Designing a minibinder for ribosomal protein uS10

How do you hold on to a protein surface where greasy side chains lie right beside charged ones? Covering the first kind is favorable, but covering the second strips away water, and something has to pay for that. This is the problem posed by our site on Mycoplasma uS10, a protein of the small ribosomal subunit.

Here is the target: MAKVTIKVKAFEASLVDAAALKIVETAKAAGAKVSGPVPLPTKREVFTVLKSVHVNKKSREQFEIRTNKRLIKLAEVSAELMDKLQRLNLPSGVKVEVINK

And here is our starting binder, 78 residues long: SVIEKLKRLLRINIMTYRFLMQLRRELGSTPRIERERRKVIRAIRRIAGALERQSHSPEARRVVAEARRVLQEAEDDN

Co-folded model of the target and the binder:
Amino acid sequence: MAKVTIKVKAFEASLVDAAALKIVETAKAAGAKVSGPVPLPTKREVFTVLKSVHVNKKSREQFEIRTNKRLIKLAEVSAELMDKLQRLNLPSGVKVEVINK
Amino acid sequence: SVIEKLKRLLRINIMTYRFLMQLRRELGSTPRIERERRKVIRAIRRIAGALERQSHSPEARRVVAEARRVLQEAEDDN
């Protein structure tokens, strides 16, 4: 049985958490022991957009782009689970790194 | 640019919505999935509105149209 570390990165917390949830539930269903997801430091970029078309009233709306990161450690990973993890249908905005150390 | 950032953010949220719907089909409706679904729907609506106000380019219109289809799909699912 292998031990595996998975790092998940995404630009939105909802996206990274959805991907992490899918990985965790998949691993639990396959009988693996799961640690995490543990949040890693988030990189933030803030930008402002004017809400109103009236130039005499300044109304501003702030948006953020965050690079969210999560770490998941799996133990007792079967060959079946490894195949399933490689075949997971994850959004293209999610980067997943599998580390076998 | 602000417009490129809005387009990128909207696409990310649309993809998150689709992923959550895949999870709901696979795992069933859970309080956590429904909470995240509502958050993403609110985000899509807010970002699409901002993008529509800021740009009328063909690309922006296409992403806004996709967002509007997602929002209609979400309403029909209720």
């Amino acid at each position: 049985m292998a031990k595996v570390t998975i790092k998940v990165k995404a630009f939105e917390a909802s996206l990274v958490d959805a991907a992490a949830l899918k990985i965790v539930e998949t691993a639990k269903a396959a009988g693996a022991k799961v640690s995490g997801p543990v949040p890693l430091p988030t990189k933030r970029e803030v930008f402002t957009v004017l809400k109103s078309v009236h130039v005499n009233k300044k109304s501003r709306e702030q948006f953020e782009i965050r690079t969210n990161k999560r770490l998941i450690k799996l133990a007792e990973v079967s060959a079946e689970l490894m195949d399933k993890l490689q075949r997971l249908n994850l959004p293209s905005g999610v980067k997943v790194e599998v580390i076998n150390k | 640019s602000v417009i490129e950032k809005l387009k990128r953010l909207l696409r990310i949220n649309i993809m998150t919505y689709r992923f959550l719907m895949q999870l709901r089909r696979e795992l069933g409706s859970t309080p956590r999935i429904e909470r995240e679904r509502r958050k993403v729907i609110r985000a899509i609506r807010r970002i699409a509105g901002a993008l529509e106000r800021q740009s009328h380019s063909p690309e922006a219109r296409r992403v806004v149209a996709e967002a509007r289809r997602v929002l209609q799909e979400a309403e029909d699912d209720n």

The binder's two contacting helices lie across the target's strand residues F47, V49 and F63, and reach toward a target helix around A18. All the structures and binding effects you will hear about are computed, with none measured in a laboratory. Each round mutates the best binder so far, which we call the parent sequence.

We begin with R8M, on the binder's first helix, where the arginine only grazes the target's E45 and I65. When this mutation enters the parent sequence, predicted binding improves, and we keep it. Methionine settles against I65, probably a better match for that nonpolar side chain. Elsewhere, binder residues gain contacts with the target's E12, L21 and P91, while one with F63 is lost.

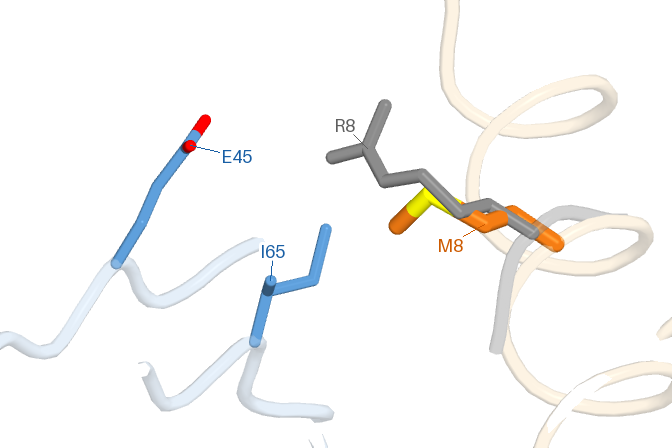
R8M near the target's E45 and I65, with the old side chain gray, the new one orange and target residues blue. Only one of the repeated predictions is pictured each time, with dashes for its possible hydrogen bonds; a bond that most other predictions lack is treated as absent in the text.

Round two pairs L6I with V40Q. The leucine rests on the target's F47, V49 and F63, while the valine, on the second helix, brushes the target's S14. Adding these mutations should make binding weaker, so the parent stays. No reliable bound structure emerges. Isoleucine branches close to the backbone and may fit that patch poorly, though we cannot separate it from V40Q.

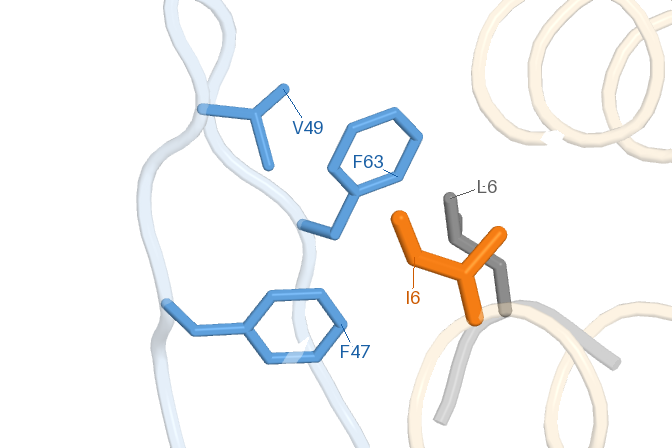
L6I beside the target's F47, V49 and F63.

Next come L9K and K39R. The leucine touches the target's F47 and I65, and the lysine skims its S14. This pair is expected to strengthen the complex greatly, and it joins the parent sequence. The new K9 lays its carbon chain along the target's F47, F63 and I65, forms a salt bridge with E12 and hydrogen-bonds to the backbone of E64. R39 remains peripheral. Lysine's combination of greasy stem and charged tip is the likely explanation, although it is not tested alone.

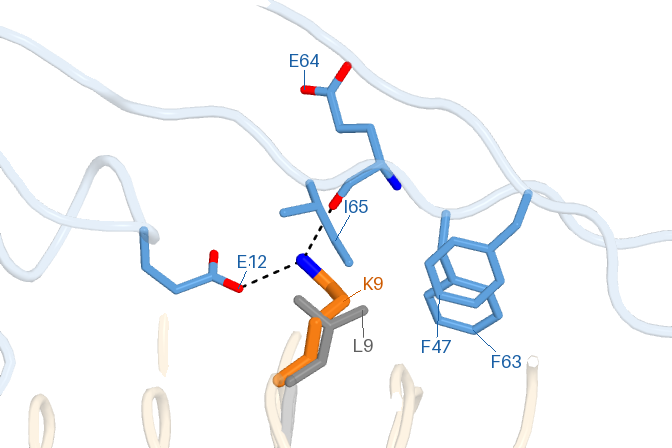
L9K among the target's E12, F47, F63, E64 and I65.

Round four brings I12R and L27R, both on the first helix. The isoleucine contacts the target's F11 and E12, and the leucine its L21 and E25. With both introduced, predicted binding declines sharply, and we discard them. The binder has no trustworthy placement. Nearby glutamates may not compensate for losing two hydrophobic side chains.

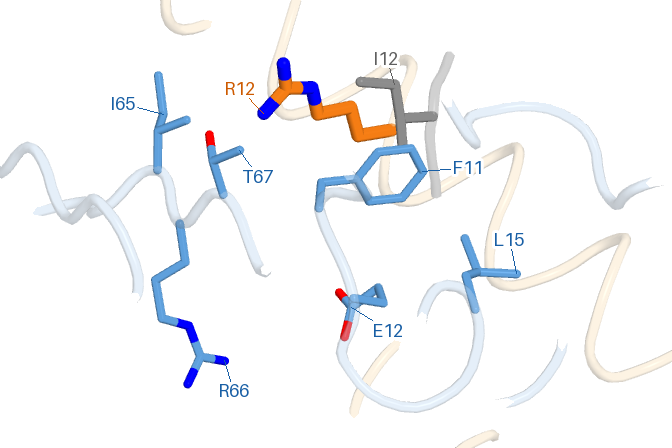
I12R with the target's F11, E12, L15 and I65.

Now consider K5E with R32N. The lysine makes a salt bridge to the target's E45 and lies against F47 and I65, whereas the arginine hardly reaches the target's D17 and L21. These mutations should make binding far weaker, and the parent stands. We get no dependable complex to inspect, but a glutamate facing E45 could turn attraction into repulsion.

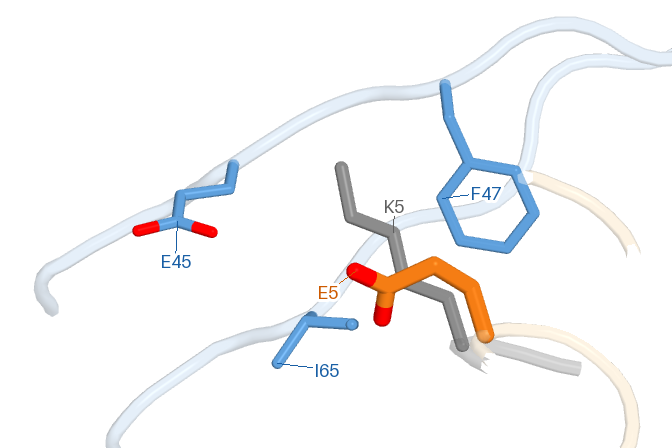
K5E beside the target's E45, F47 and I65.

Round six is N13E alone. This asparagine leans on the target's E12 and hydrogen-bonds to it. The mutation is expected to weaken the complex greatly, so we leave it behind. The binding geometry becomes uncertain. Presumably we have replaced a hydrogen-bond donor with a negative charge, right beside another negative charge.

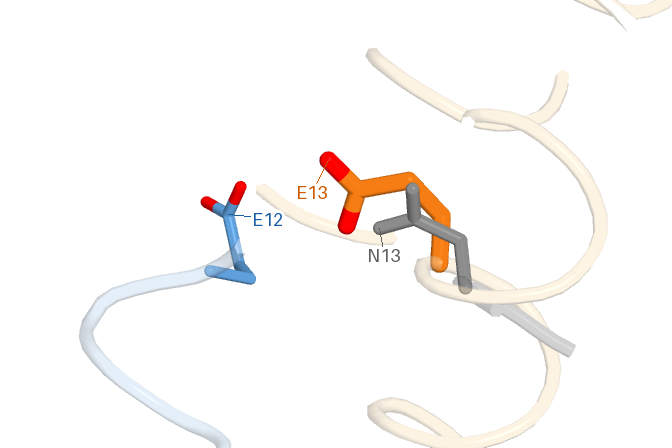
N13E next to the target's E12.

Then we try F19I and L23Y. The phenylalanine nestles among the target's A18, A19, K22, L90 and P91, and the leucine meets A18 and K22. When these enter the parent sequence, modelled binding falls steeply, and neither is retained. No convincing arrangement is found. Isoleucine may underfill the ring's space, or tyrosine may crowd the target helix.

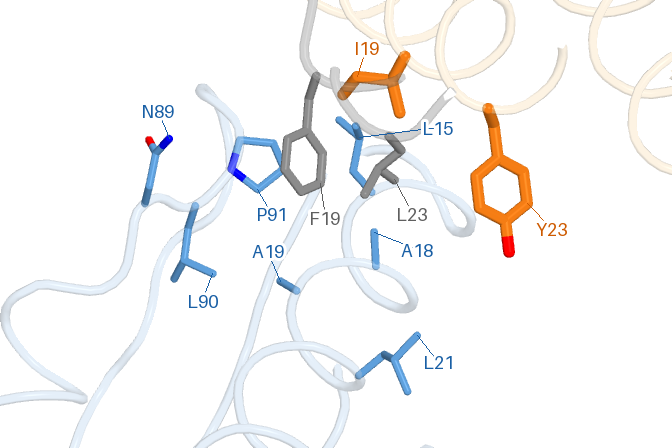
F19I and L23Y with the target's L15, A18, A19, L21, L90 and P91.

Round eight combines I12V and E36H. The isoleucine sits against the target's F11 and E12. The glutamate, on the second helix, hydrogen-bonds to the target's S14 but lies close to its negatively charged D17. Adding this pair should make binding tighter, and both go forward. Valine keeps only the E12 contact, while histidine preserves the S14 hydrogen bond and rests against S14 and D17. The binder's K9 also draws against the target's E64. Relief of charge repulsion is plausible, but the two mutations share the credit.

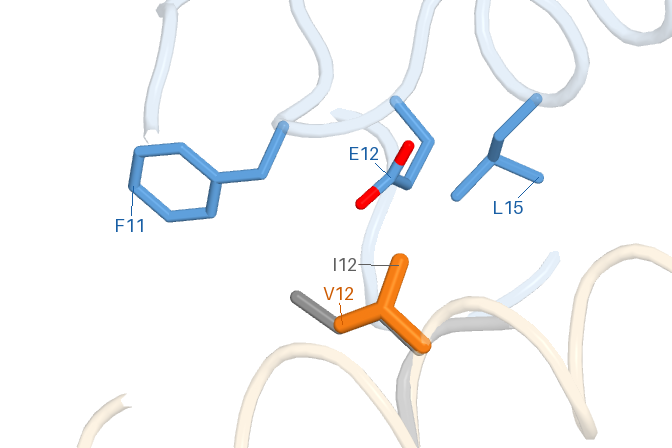
I12V near the target's F11, E12 and L15.

Now for K5W and T16Y. The lysine still bridges to the target's E45 over F47 and I65, and the threonine touches the target's S14 and L15. We expect a much weaker complex from this pair, so it is dropped. The binder cannot be placed with confidence. Tryptophan cannot make the salt bridge, and either large ring may be too bulky.

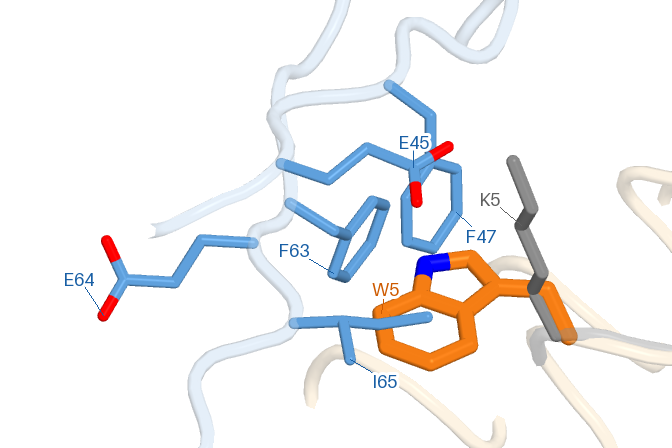
K5W, with the variant laid onto the earlier design's pose, near the target's E45, F47, F63 and I65.

Round ten is L27M with R53V. The leucine contacts the target's L21 and E25. The arginine, on the second helix, forms a salt bridge with the target's E61, lies along K51 and hydrogen-bonds to its backbone. With these introduced, predicted binding holds about steady, and the parent remains. Methionine keeps the leucine's partners and adds the target's K22, while valine makes no lasting contact. Perhaps R53 contributes little, or perhaps methionine offsets its loss.

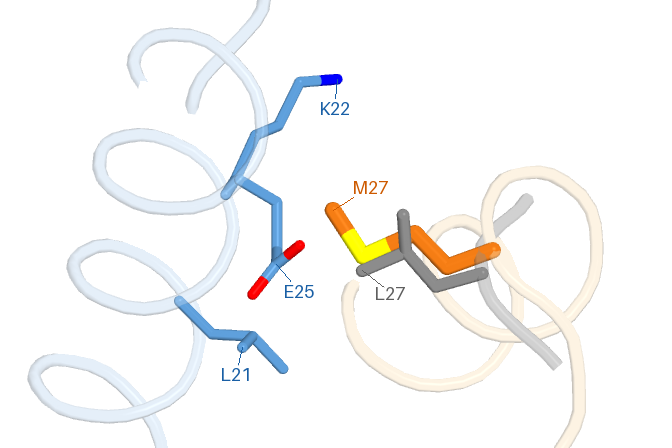
L27M against the target's L21, K22 and E25.

Staying on the second helix, we try I47G and Q54P. The isoleucine rests on the target's F63, and the glutamine touches V49 and hydrogen-bonds to the backbone of L50. These should make binding much weaker, and we set them aside. Glycine scarcely reaches F63, proline has no steady partner, and the binder's R53 loses its bridge to E61. Both new residues also tend to destabilize helices, which may compound the damage.

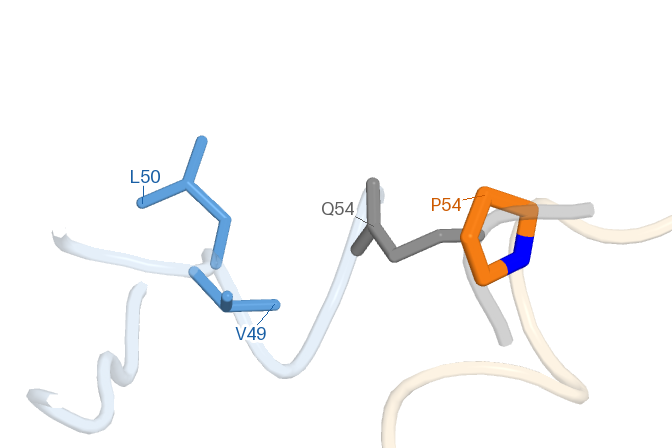
Q54P near the target's V49 and L50.

Round twelve takes R53Q and Q54E, replacing the arginine that engages the target's K51 and E61 and the glutamine that engages V49 and L50. This pair is expected to leave the complex about as strong, so we keep the parent. Q53 touches K51 and takes over hydrogen bonding to the L50 backbone, while E54 still touches V49. Again the bridge from position 53 to E61 disappears without evident cost, suggesting that it is dispensable.

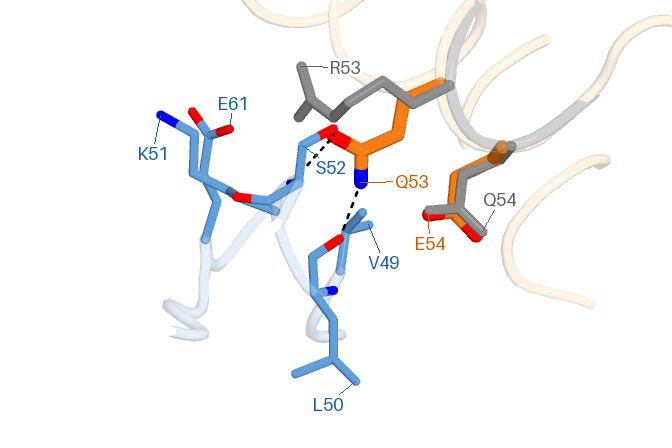
R53Q and Q54E alongside the target's V49, L50, K51 and E61.

Next is L27K by itself, at the leucine lying against the target's L21 and E25. When it enters the parent sequence, predicted binding declines heavily, and it is rejected. Lysine does form a salt bridge with E25, but it leaves L21. The binder's I33 also loses L21, and its L20 loses the target's A18. Together with the methionine and arginine rounds, this suggests that nonpolar contact matters more here than pairing charges.

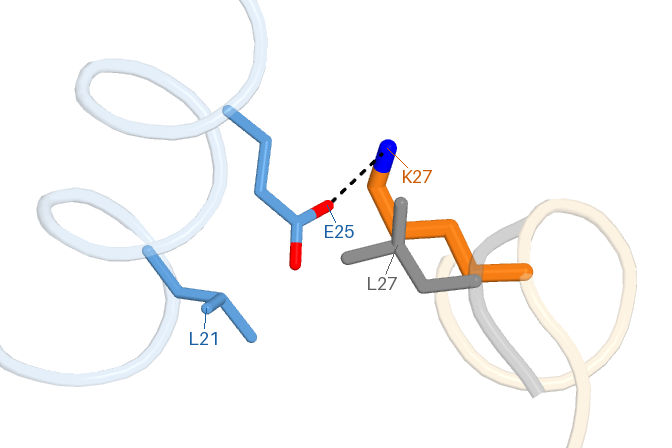
L27K beside the target's L21 and E25.

Round fourteen is K9R. Recall that this lysine touches the target's F47, F63, E64 and I65, with polar bonds to E12 and the E64 backbone. Adding arginine should make binding weaker, so lysine stays. Both polar bonds and the I65 contact survive, but contact with the two phenylalanines is lost. The charge is unchanged, so the broader arginine probably just fits this spot less well.

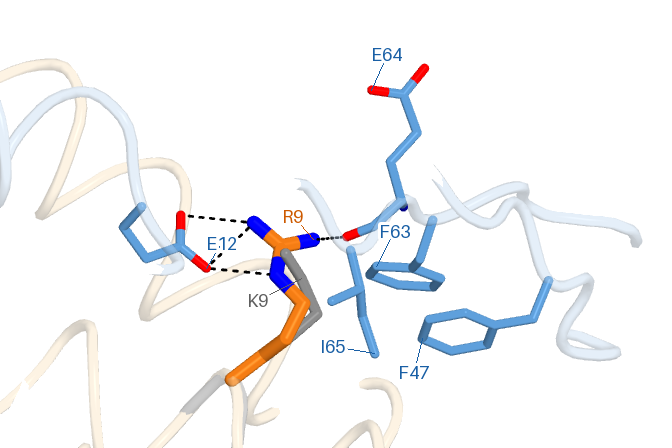
K9R among the target's E12, F47, F63, E64 and I65.

Then come M8Y and K9Y. The methionine touches the target's I65, and the lysine spans the aromatic patch and E12. The complex is expected to be far weaker, and the parent is unchanged. No credible bound arrangement appears. Two adjacent rings may crowd the interface, and tyrosine cannot replace the salt bridge.

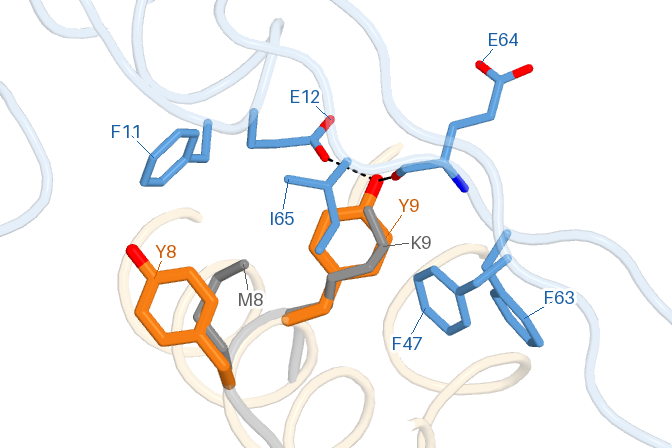
M8Y and K9Y with the target's E12, F47, F63, E64 and I65.

Round sixteen combines H36R and I47W. The histidine contacts the target's S14 and D17, hydrogen-bonding to the serine, and the isoleucine sits on F63. With these introduced, predicted binding drops steeply, and we keep neither. Arginine trades the hydrogen bond for a salt bridge to D17, and tryptophan reaches both F47 and F63. Despite small gains elsewhere, the binder's L6 loses the target's V49 and F63, and its K9 loses F47. The large ring may be displacing the first helix, though arginine could contribute too.

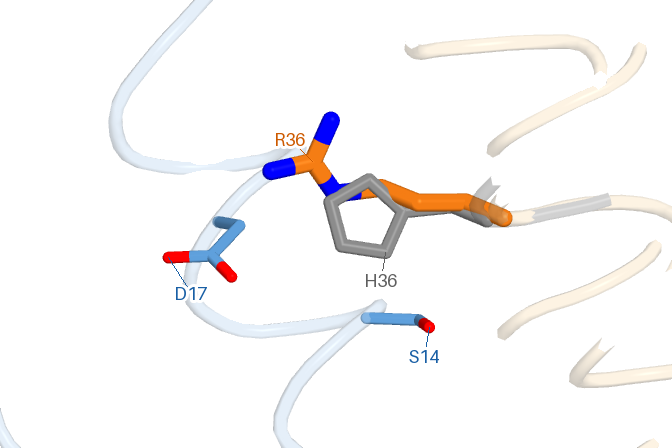
H36R beside the target's S14 and D17.

Our best design therefore carries R8M, L9K, I12V, E36H and K39R. It is predicted to bind far better than the start, with a confidently modelled interface.

Its sequence is: SVIEKLKMKLRVNIMTYRFLMQLRRELGSTPRIERHRRRVIRAIRRIAGALERQSHSPEARRVVAEARRVLQEAEDDN

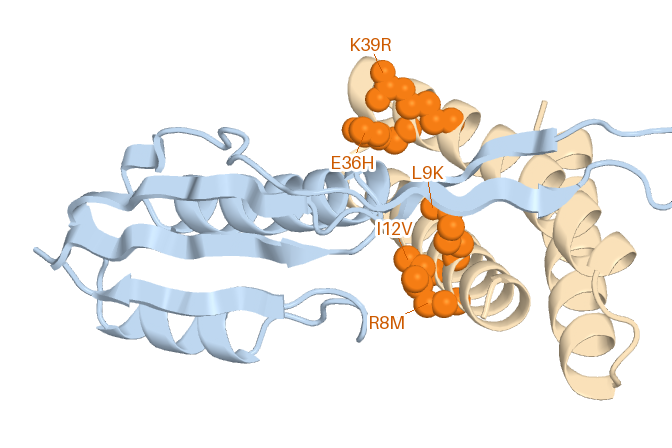
The final complex, with the target pale blue, the binder pale orange and side chains that differ from the start shown as orange spheres.

So what does this target want, bearing in mind that many mutations came in pairs? On its F47, V49, F63 and I65 patch, the predictions favor medium-sized hydrophobic side chains: the binder's L6, M8 and I47. They favor lysines at binder positions 5 and 9, with stems covering that patch and tips reaching the target's E45 and E12, and a neutral hydrogen-bond donor at position 13.

Along the target's helix, they favor keeping the binder's F19 and L23, with leucine or methionine at 27 and histidine at 36. Binder positions 53 and 54 appear tolerant of polar replacements. The predictions argue against acids facing the target's acids, larger rings in already filled spaces, glycine and proline in the second helix, and salt bridges bought at the expense of nonpolar contact.